Antibody mutations against a Selaginella moellendorffii SAM domain-containing protein

The target is a SAM domain-containing protein from Selaginella moellendorffii, possibly just one domain of it: MQTLEEYLGNGVLAGSSKIFTTNGYDDVHSLKSMTKNDMKSLGLTKQQQNALELRAFLDGHGLFEYADALEATRKTLAELRRGSSSVLSTRYGMKKGHASRFMEQESPLGDPKFTAGGCYLFNFTCLCNP

The starting antibody Fv, numbered sequentially along each chain: VH: EVKLQESGAELVKPGASVKLSCKASGYTFTNFFMDWVKQRPGQGLEWIGNIYPSGGAANYNEKFKNKATLTVDTSSSTAYMQLSSLTSDDSAVYYCARVGASYSSDSSNLYVFWGQGTSVTVSS VL: DIVMTQSQKFMSTSVGDRVSITCKASQNVRNYLSWYQQKPGKSPKPLIYWASSRHTGVPDRFTGSRSGTDFTLTISNVQSEDLADYFCEQDDSEVLTFGAGTKLELK

Here is the predicted structure of the unmutated complex.
């Protein structure tokens, strides 16, 4: 079972669990539900917001083992996804199959929010359903 | 203050090996990749590879895969690079560094920093 | 590998001048380009990241710009301490690659 501290990891979120628990984000599921507005209202830095977005994506794709290493690149989730799977594997040590999963065009396929007029990535272009 | 302190100059014979060190201080060693870069006189810089200190996984430029071996000792916050089967083409200054593009934030200097360099001279 | 070409190996200038140093990428590197200053016997010092953003402590007379795959470092009002080697670095591919450098020297 992943604790809140294990999820927050060893980067810019390390030691910040009280900010989250004080505001009712006291488990990993609750933490992953935060919106950007929620993060801003807690006073999180841009780097902390980017780290939460990255970790939520990685956890949702079974890639959380790379969370600390990918945060150590100091690139955002968006910047990492605009690269290529070969950069992820050659430069940052992701196994090839995992790098391919990270780069999948379908986006997080378990995300039900695509039905609400959401956008998804196609050939590095955001496409919105009408 | 971030500091990367590299080991001293090396004079070595062809065919030998050398192990260079880079001691980090002023930051959390396990939170950043450590890169190694080669600079030959009158020539450009070449990226050798990097290592993520937590777990010690290293990634290499294909050109250096059979030349360089990157390791770390997290207890001493020290990165190492071993160069094997030395030839005159390996004579260069070698840097440890935290390099590459970073976030455009007020902390950008915290991500990019270079050691002072280690001169390796291979002579017969 | 992405080749970074600095076509001028040397550039002569005088104190107070404006000089532009160019770097051309062999393919699109987006804005993942940095500029470094290196003085003899010293390690590289970062100047510019993300094509046009200055690192902390870098004087305003250093500016970076991009036009497609062509990148320019401009030094206005050159000072004697600006006489150094300048090189670019791209970080948009598997292998980080660097320009060969441009040495800025006095006339």

All structures and outcomes here come from computer prediction, and none has been measured in an experiment.

Round 1. Problem: Heavy-chain N31K and S105Y are combined with light-chain Y32F. N31 grazes target N10, G11, A72 and R74, S105 has no steady contact, and Y32 brushes target E79. How does this compare with the starting baseline? Solution: Computed binding goes down, so the baseline stands. K31 rests against target N10, Y105 against K46 and F32 against E79, while the light-chain D91 backbone gains a hydrogen bond to target K75. These added contacts do not explain the decline.

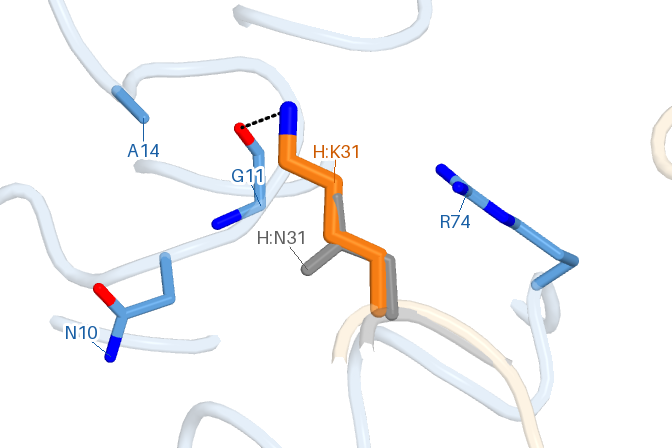
Heavy-chain N31K is shown with target N10, G11, A14 and R74, the old side chain in gray, the new in orange and the target in blue. Dashes in these pictures mark polar contacts in a single prediction; a bond that most other predictions lack is treated as absent in the text.

Round 2. Problem: The mutations are heavy-chain N31R, F33M and N50R. N31 touches the target only lightly, F33 lies against target A69, A72, T73 and Y92, and N50 hydrogen-bonds to the backbone of target R91. What follows? Solution: The variant is far less likely to bind, by the model, and is dropped. It cannot be placed reliably on the target, so its contacts are unknown, and this round cannot apportion the blame.

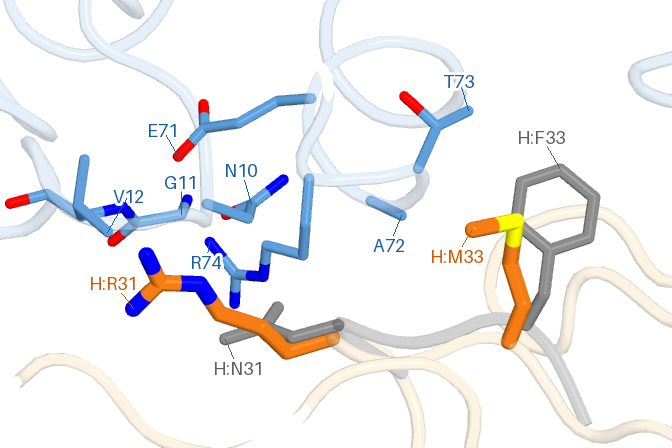
Heavy-chain F33M and N31R are overlaid on the baseline pose with target N10, G11, V12, E71, A72, T73 and R74.

Round 3. Problem: Heavy-chain D106Y joins light-chain Y32F and D92Y. Neither aspartate, in CDR-H3 or CDR-L3, has a steady partner, and Y32 just reaches target E79. What do the new rings do? Solution: They are predicted to strengthen binding, and all three enter the baseline. Light-chain F32 sits against target R82 and G83. Light-chain Y92 covers target G83 and S84 and hydrogen-bonds to S84 through its backbone, while Y106 finds no lasting contact. The light-chain E94 backbone gains a bond to target R91, and heavy-chain V99 replaces Y111 against target R74. Aromatic rings may suit this target loop because glycine leaves its backbone accessible, though no mutation is tested alone.

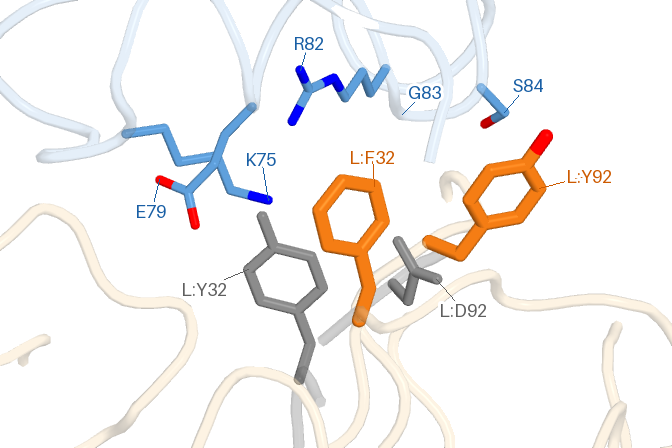
Light-chain D92Y and Y32F appear with target K75, E79, R82, G83 and S84.

Round 4. Problem: Light-chain V95P changes a CDR-L3 residue that makes no consistent contact with the target. Does it matter? Solution: Computed binding falls sharply, and valine stays. No dependable complex emerges. Proline restricts the backbone and removes its amide hydrogen, which may distort a loop whose neighboring residues hold target R91.

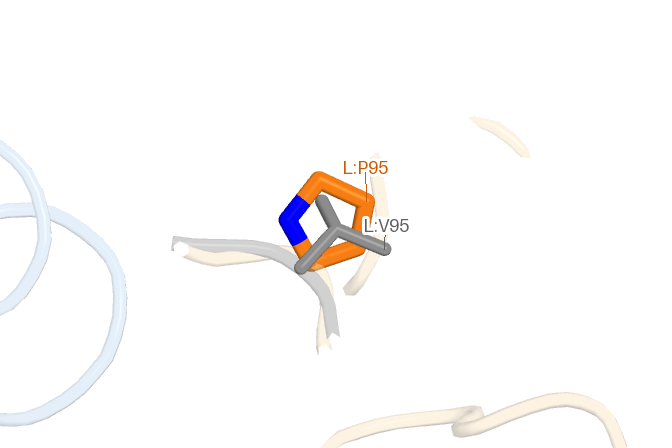
Light-chain V95P is overlaid on the baseline pose, with no target residue near enough to draw.

Round 5. Problem: Heavy-chain N50R, in CDR-H2, now comes alone. The asparagine hydrogen-bonds to the backbone of target R91. How does arginine fare? Solution: It is predicted to weaken binding severely and is discarded. The model finds no trustworthy arrangement, plausibly because a long, positive side chain crowds and repels target R91. This mutation could have been enough to cause the result in round 2.

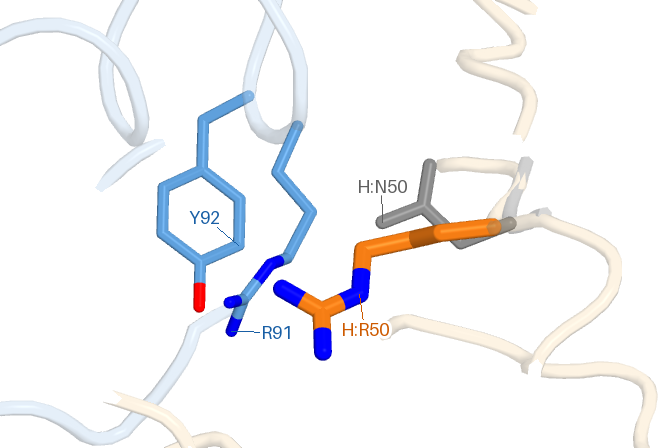
Heavy-chain N50R is superimposed on the baseline pose beside target R91 and Y92.

Round 6. Problem: Light-chain S93G removes a small side chain from CDR-L3, where the serine's backbone hydrogen-bonds to target R91. What is the effect? Solution: Computed binding goes up, and the mutation joins the baseline. Glycine keeps the backbone bond, and neighboring light-chain E94 gains a hydrogen bond to target T90. Glycine's wider range of backbone angles may let the loop settle more comfortably against this helix.

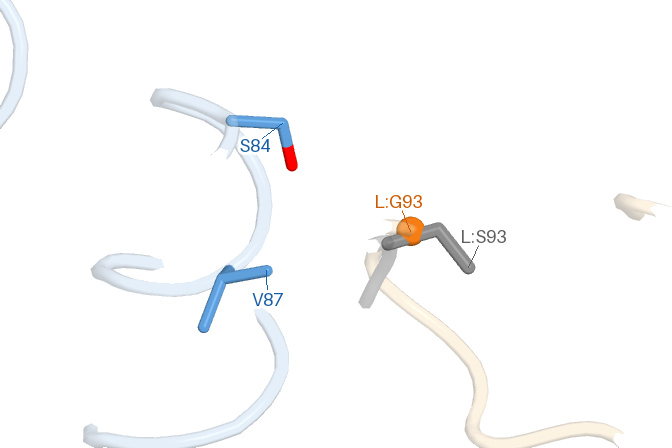
Light-chain S93G is drawn with target S84 and V87.

Round 7. Problem: Heavy-chain A101V accompanies light-chain W50F and G93S. The A101 backbone hydrogen-bonds to target Q47, W50 both touches and hydrogen-bonds to target E79, and the glycine's backbone bonds to target R91. How does the set perform? Solution: By the model it is much less likely to bind, leaving the baseline intact. There is no reliable structure to inspect. Phenylalanine lacks tryptophan's hydrogen-bond donor, valine adds bulk to CDR-H3, and G93S undoes round 6, so any of them may contribute.

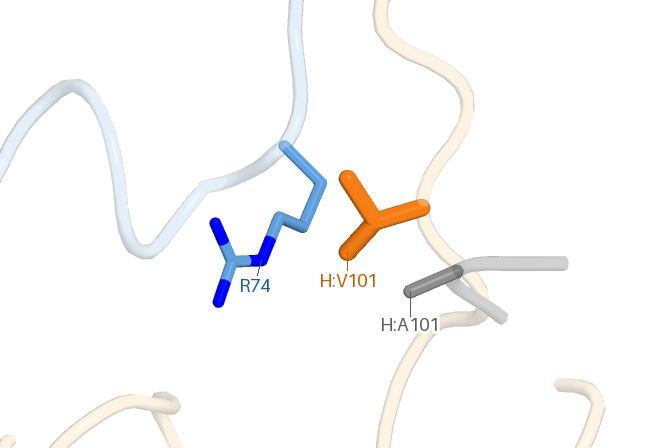
Heavy-chain A101V is laid over the baseline pose near target R74.

Round 8. Problem: Light-chain E94S shortens a residue that leans on target S86 and T90, hydrogen-bonds to T90, and bonds to R91 through its own backbone. What happens? Solution: Computed binding is about the same, and the baseline keeps E94. Serine preserves the packing and the backbone bond but loses the bond to T90, suggesting that glutamate's charge and reach bring little net benefit.

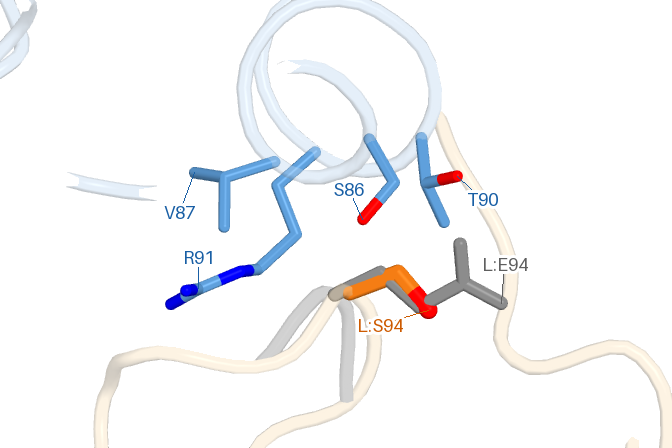
Light-chain E94S appears beside target S86, V87, T90 and R91.

Round 9. Problem: Heavy-chain Y52M and G100Y come with light-chain L96P. Y52 lies on target A69 and A72, G100 skims target R74, and L96 presses against target R91. What is the outcome? Solution: The trio is predicted to diminish binding greatly and is set aside. M52 holds only A72, Y100 has no stable contact, and P96 still meets R91. Heavy-chain F33 gains contact with target A69, and heavy-chain N59 trades packing against target T90 for a bond to the target G93 backbone. Heavy-chain V99 leaves target R74, and light-chain W50 loses its bond to target E79. A lost ring or reshaped loops could be responsible.

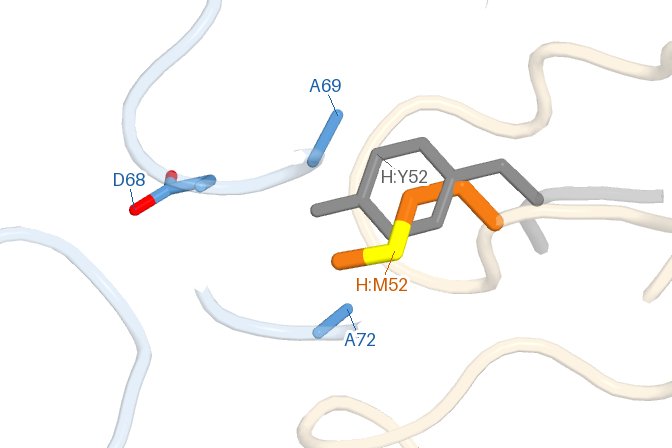
Heavy-chain Y52M is shown with target D68, A69 and A72.

Round 10. Problem: Heavy-chain F32L replaces a CDR-H1 ring that rests on target R74. How does leucine compare? Solution: Computed binding drops steeply, so phenylalanine remains. Leucine touches target A72 as well as R74, but backbone hydrogen bonds vanish from heavy-chain N31 to target R74, and from light-chain G93 and E94 to target R91. A flat aromatic face probably suits arginine's positive group better and may help orient the whole antibody.

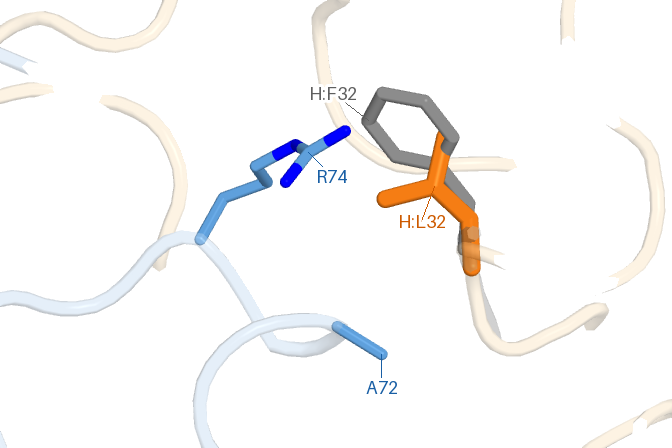
Heavy-chain F32L is drawn beside target A72 and R74.

Round 11. Problem: Light-chain Y92F removes the hydroxyl from a residue that covers target G83 and S84 and bonds to S84 through its backbone. Does the prediction move? Solution: Predicted binding is essentially unchanged, and tyrosine is retained. Phenylalanine makes the same contacts, so the ring and backbone appear to do the work.

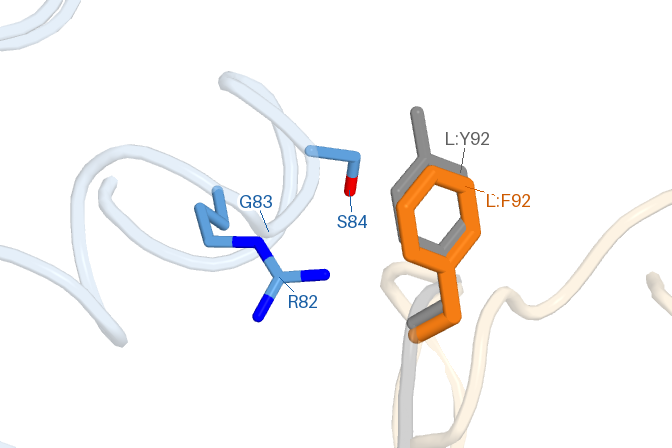
Light-chain Y92F appears with target R82, G83 and S84.

Round 12. Problem: Light-chain L96W enlarges a CDR-L3 side chain lying against target R91. What does tryptophan bring? Solution: The model makes this variant far less likely to bind, and leucine stays. No credible placement is found. Although aromatic rings often pair well with arginine, R91 is already surrounded by residues such as heavy-chain W47 and light-chain D91, probably leaving too little room.

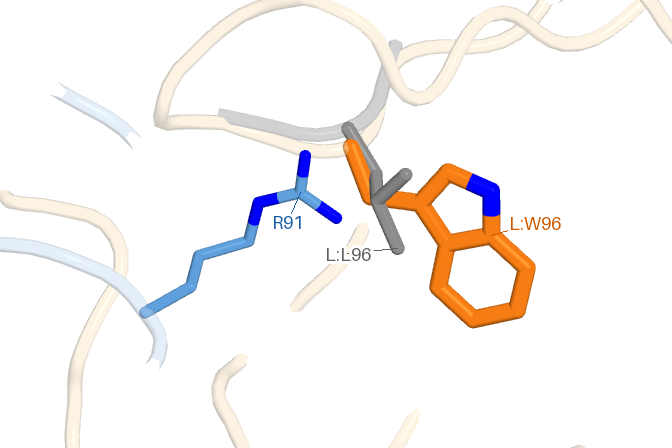
Light-chain L96W is overlaid on the baseline pose next to target R91.

Round 13. Problem: Heavy-chain A101I alters the CDR-H3 alanine whose backbone hydrogen-bonds to target Q47. What comes of the larger side chain? Solution: It is predicted to weaken binding markedly and is not kept. Isoleucine loses that bond and only grazes target T73 and R74. Heavy-chain V99 parts from R74, although heavy-chain F33 picks up target A69. Branched bulk may displace the loop, which would also fit the valine in round 7.

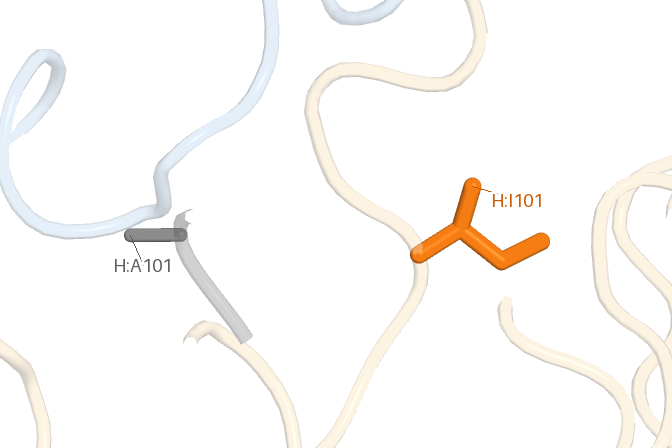
Heavy-chain A101I is shown with the baseline laid onto the new pose and no target residue within drawing range.

Round 14. Problem: Light-chain E94G removes the side chain that contacts target S86 and T90 and hydrogen-bonds to T90, at a position whose backbone bonds to target R91. How does glycine fare? Solution: It is predicted to boost binding and becomes part of the baseline. Its backbone bonds to both S86 and R91. Heavy-chain F33 gains contact with target A69, light-chain R30 settles against target R82, and heavy-chain N59 exchanges contact with target T90 for a bond to the target G93 backbone. Light-chain D91 loses its backbone bond to R91. Since serine made little difference, glycine's flexibility or tiny size is a likelier cause than charge removal.

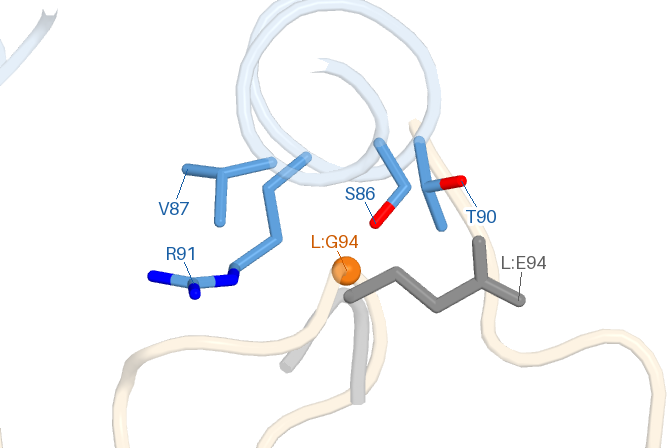
Light-chain E94G is drawn with target S86, V87, T90 and R91.

Round 15. Problem: Heavy-chain F32L returns on the updated baseline, where phenylalanine still lies against target R74. What happens this time? Solution: Computed binding goes down, less steeply than in round 10, and the mutation is dropped. Leucine keeps contact with R74, but heavy-chain F33 loses target A69. Both rounds suggest a preference for the ring.

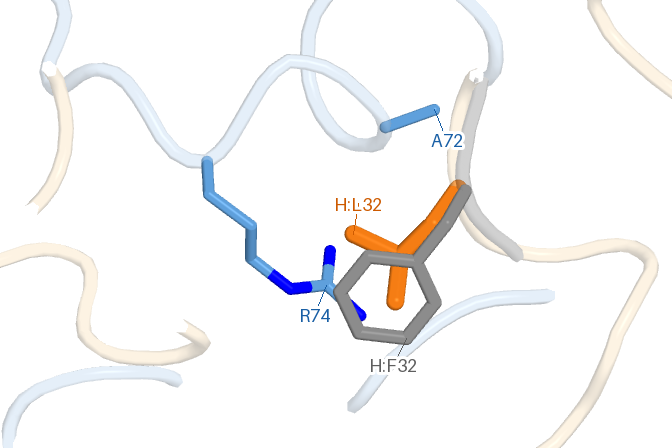
Heavy-chain F32L appears with target A72 and R74.

Round 16. Problem: Heavy-chain F32Y and F33Y are paired with light-chain R30K. F32 meets target R74, and F33 spans target A69, A72, T73 and Y92. R30 lies against target R82, despite their like charges, and hydrogen-bonds to its backbone. What do these mutations do together? Solution: They are predicted to diminish binding substantially, so the baseline holds. Y32 merely brushes A72 and R74, Y33 retains only target Y92, and K30 has no steady partner. In the light chain, W50 stops packing against target E79, Y92 loses its bond to the target S84 backbone, and G93 loses its bond to target R91. The added hydroxyls may fit poorly, or lysine may fail to replace arginine, but these effects cannot be separated.

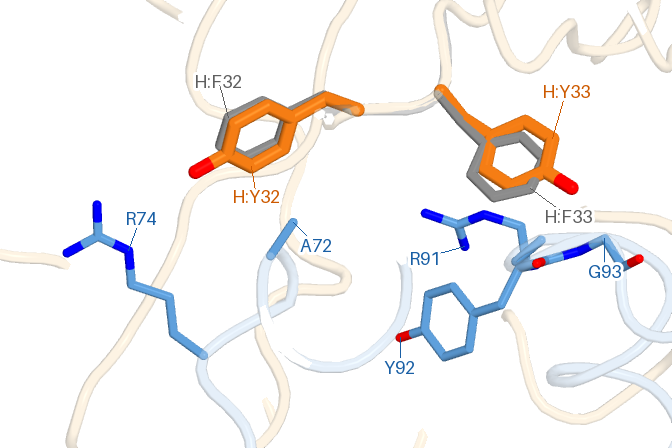
Heavy-chain F33Y and F32Y are shown with target A72, R74, R91, Y92 and G93, the baseline laid onto the new pose.

Round 17. Problem: Heavy-chain F33L swaps the ring spanning target A69, A72, T73 and Y92 for another hydrophobic side chain. What is the result? Solution: The variant is less likely to bind, by the model, and phenylalanine stays. Leucine keeps all those partners except A69. Heavy-chain W47 gains contact with target T90 and light-chain D91 regains its backbone bond to target R91, but heavy-chain Y52 and light-chain Y92 lose bonds to the backbones of target D68 and S84, respectively. Leucine probably fills this patch less completely.

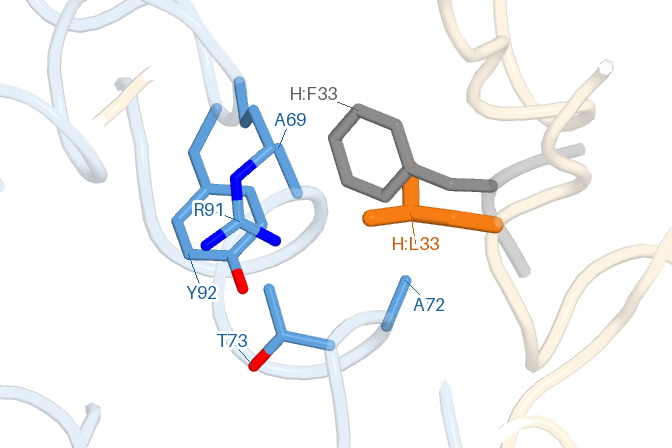
Heavy-chain F33L is drawn with target A69, A72, T73, R91 and Y92.

The best design comes from round 14 and is predicted to bind far more strongly than the start. It carries heavy-chain D106Y and light-chain Y32F, D92Y, S93G and E94G: VH: EVKLQESGAELVKPGASVKLSCKASGYTFTNFFMDWVKQRPGQGLEWIGNIYPSGGAANYNEKFKNKATLTVDTSSSTAYMQLSSLTSDDSAVYYCARVGASYSSYSSNLYVFWGQGTSVTVSS VL: DIVMTQSQKFMSTSVGDRVSITCKASQNVRNFLSWYQQKPGKSPKPLIYWASSRHTGVPDRFTGSRSGTDFTLTISNVQSEDLADYFCEQDYGGVLTFGAGTKLELK

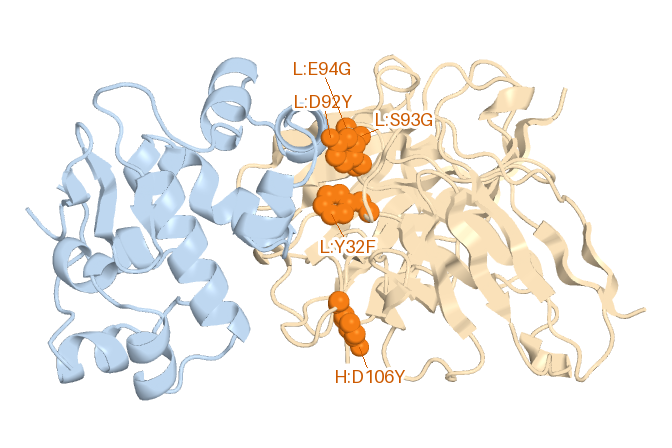
The whole final complex shows the target in pale blue and the antibody in pale orange, with side chains that differ from the start as orange spheres.

The predictions favor a binder that encloses target R91 without crowding it. Heavy-chain W47 and light-chain L96 provide packing, heavy-chain N50 and N59 hydrogen-bond to its backbone, and acidic light-chain D91 forms salt bridges with it and target K75. Glycine is favored at light-chain 93 and 94, where the backbone makes the contacts.

Aromatic residues carry much of the remaining modelled interface. Phenylalanine is preferred at heavy-chain 32, against target R74, and at heavy-chain 33, over target A69, A72, T73 and Y92, with heavy-chain Y52 alongside. Either tyrosine or phenylalanine serves at light-chain 92, against target G83 and S84. Small heavy-chain A101 bonds to target Q47, while light-chain R30 and W50 hold target R82 and E79, though neither of those two is tested alone.

The predictions argue against arginine at heavy-chain 50, branched bulk at heavy-chain 101, leucine at heavy-chain 32 or 33, proline at light-chain 95 and tryptophan at light-chain 96.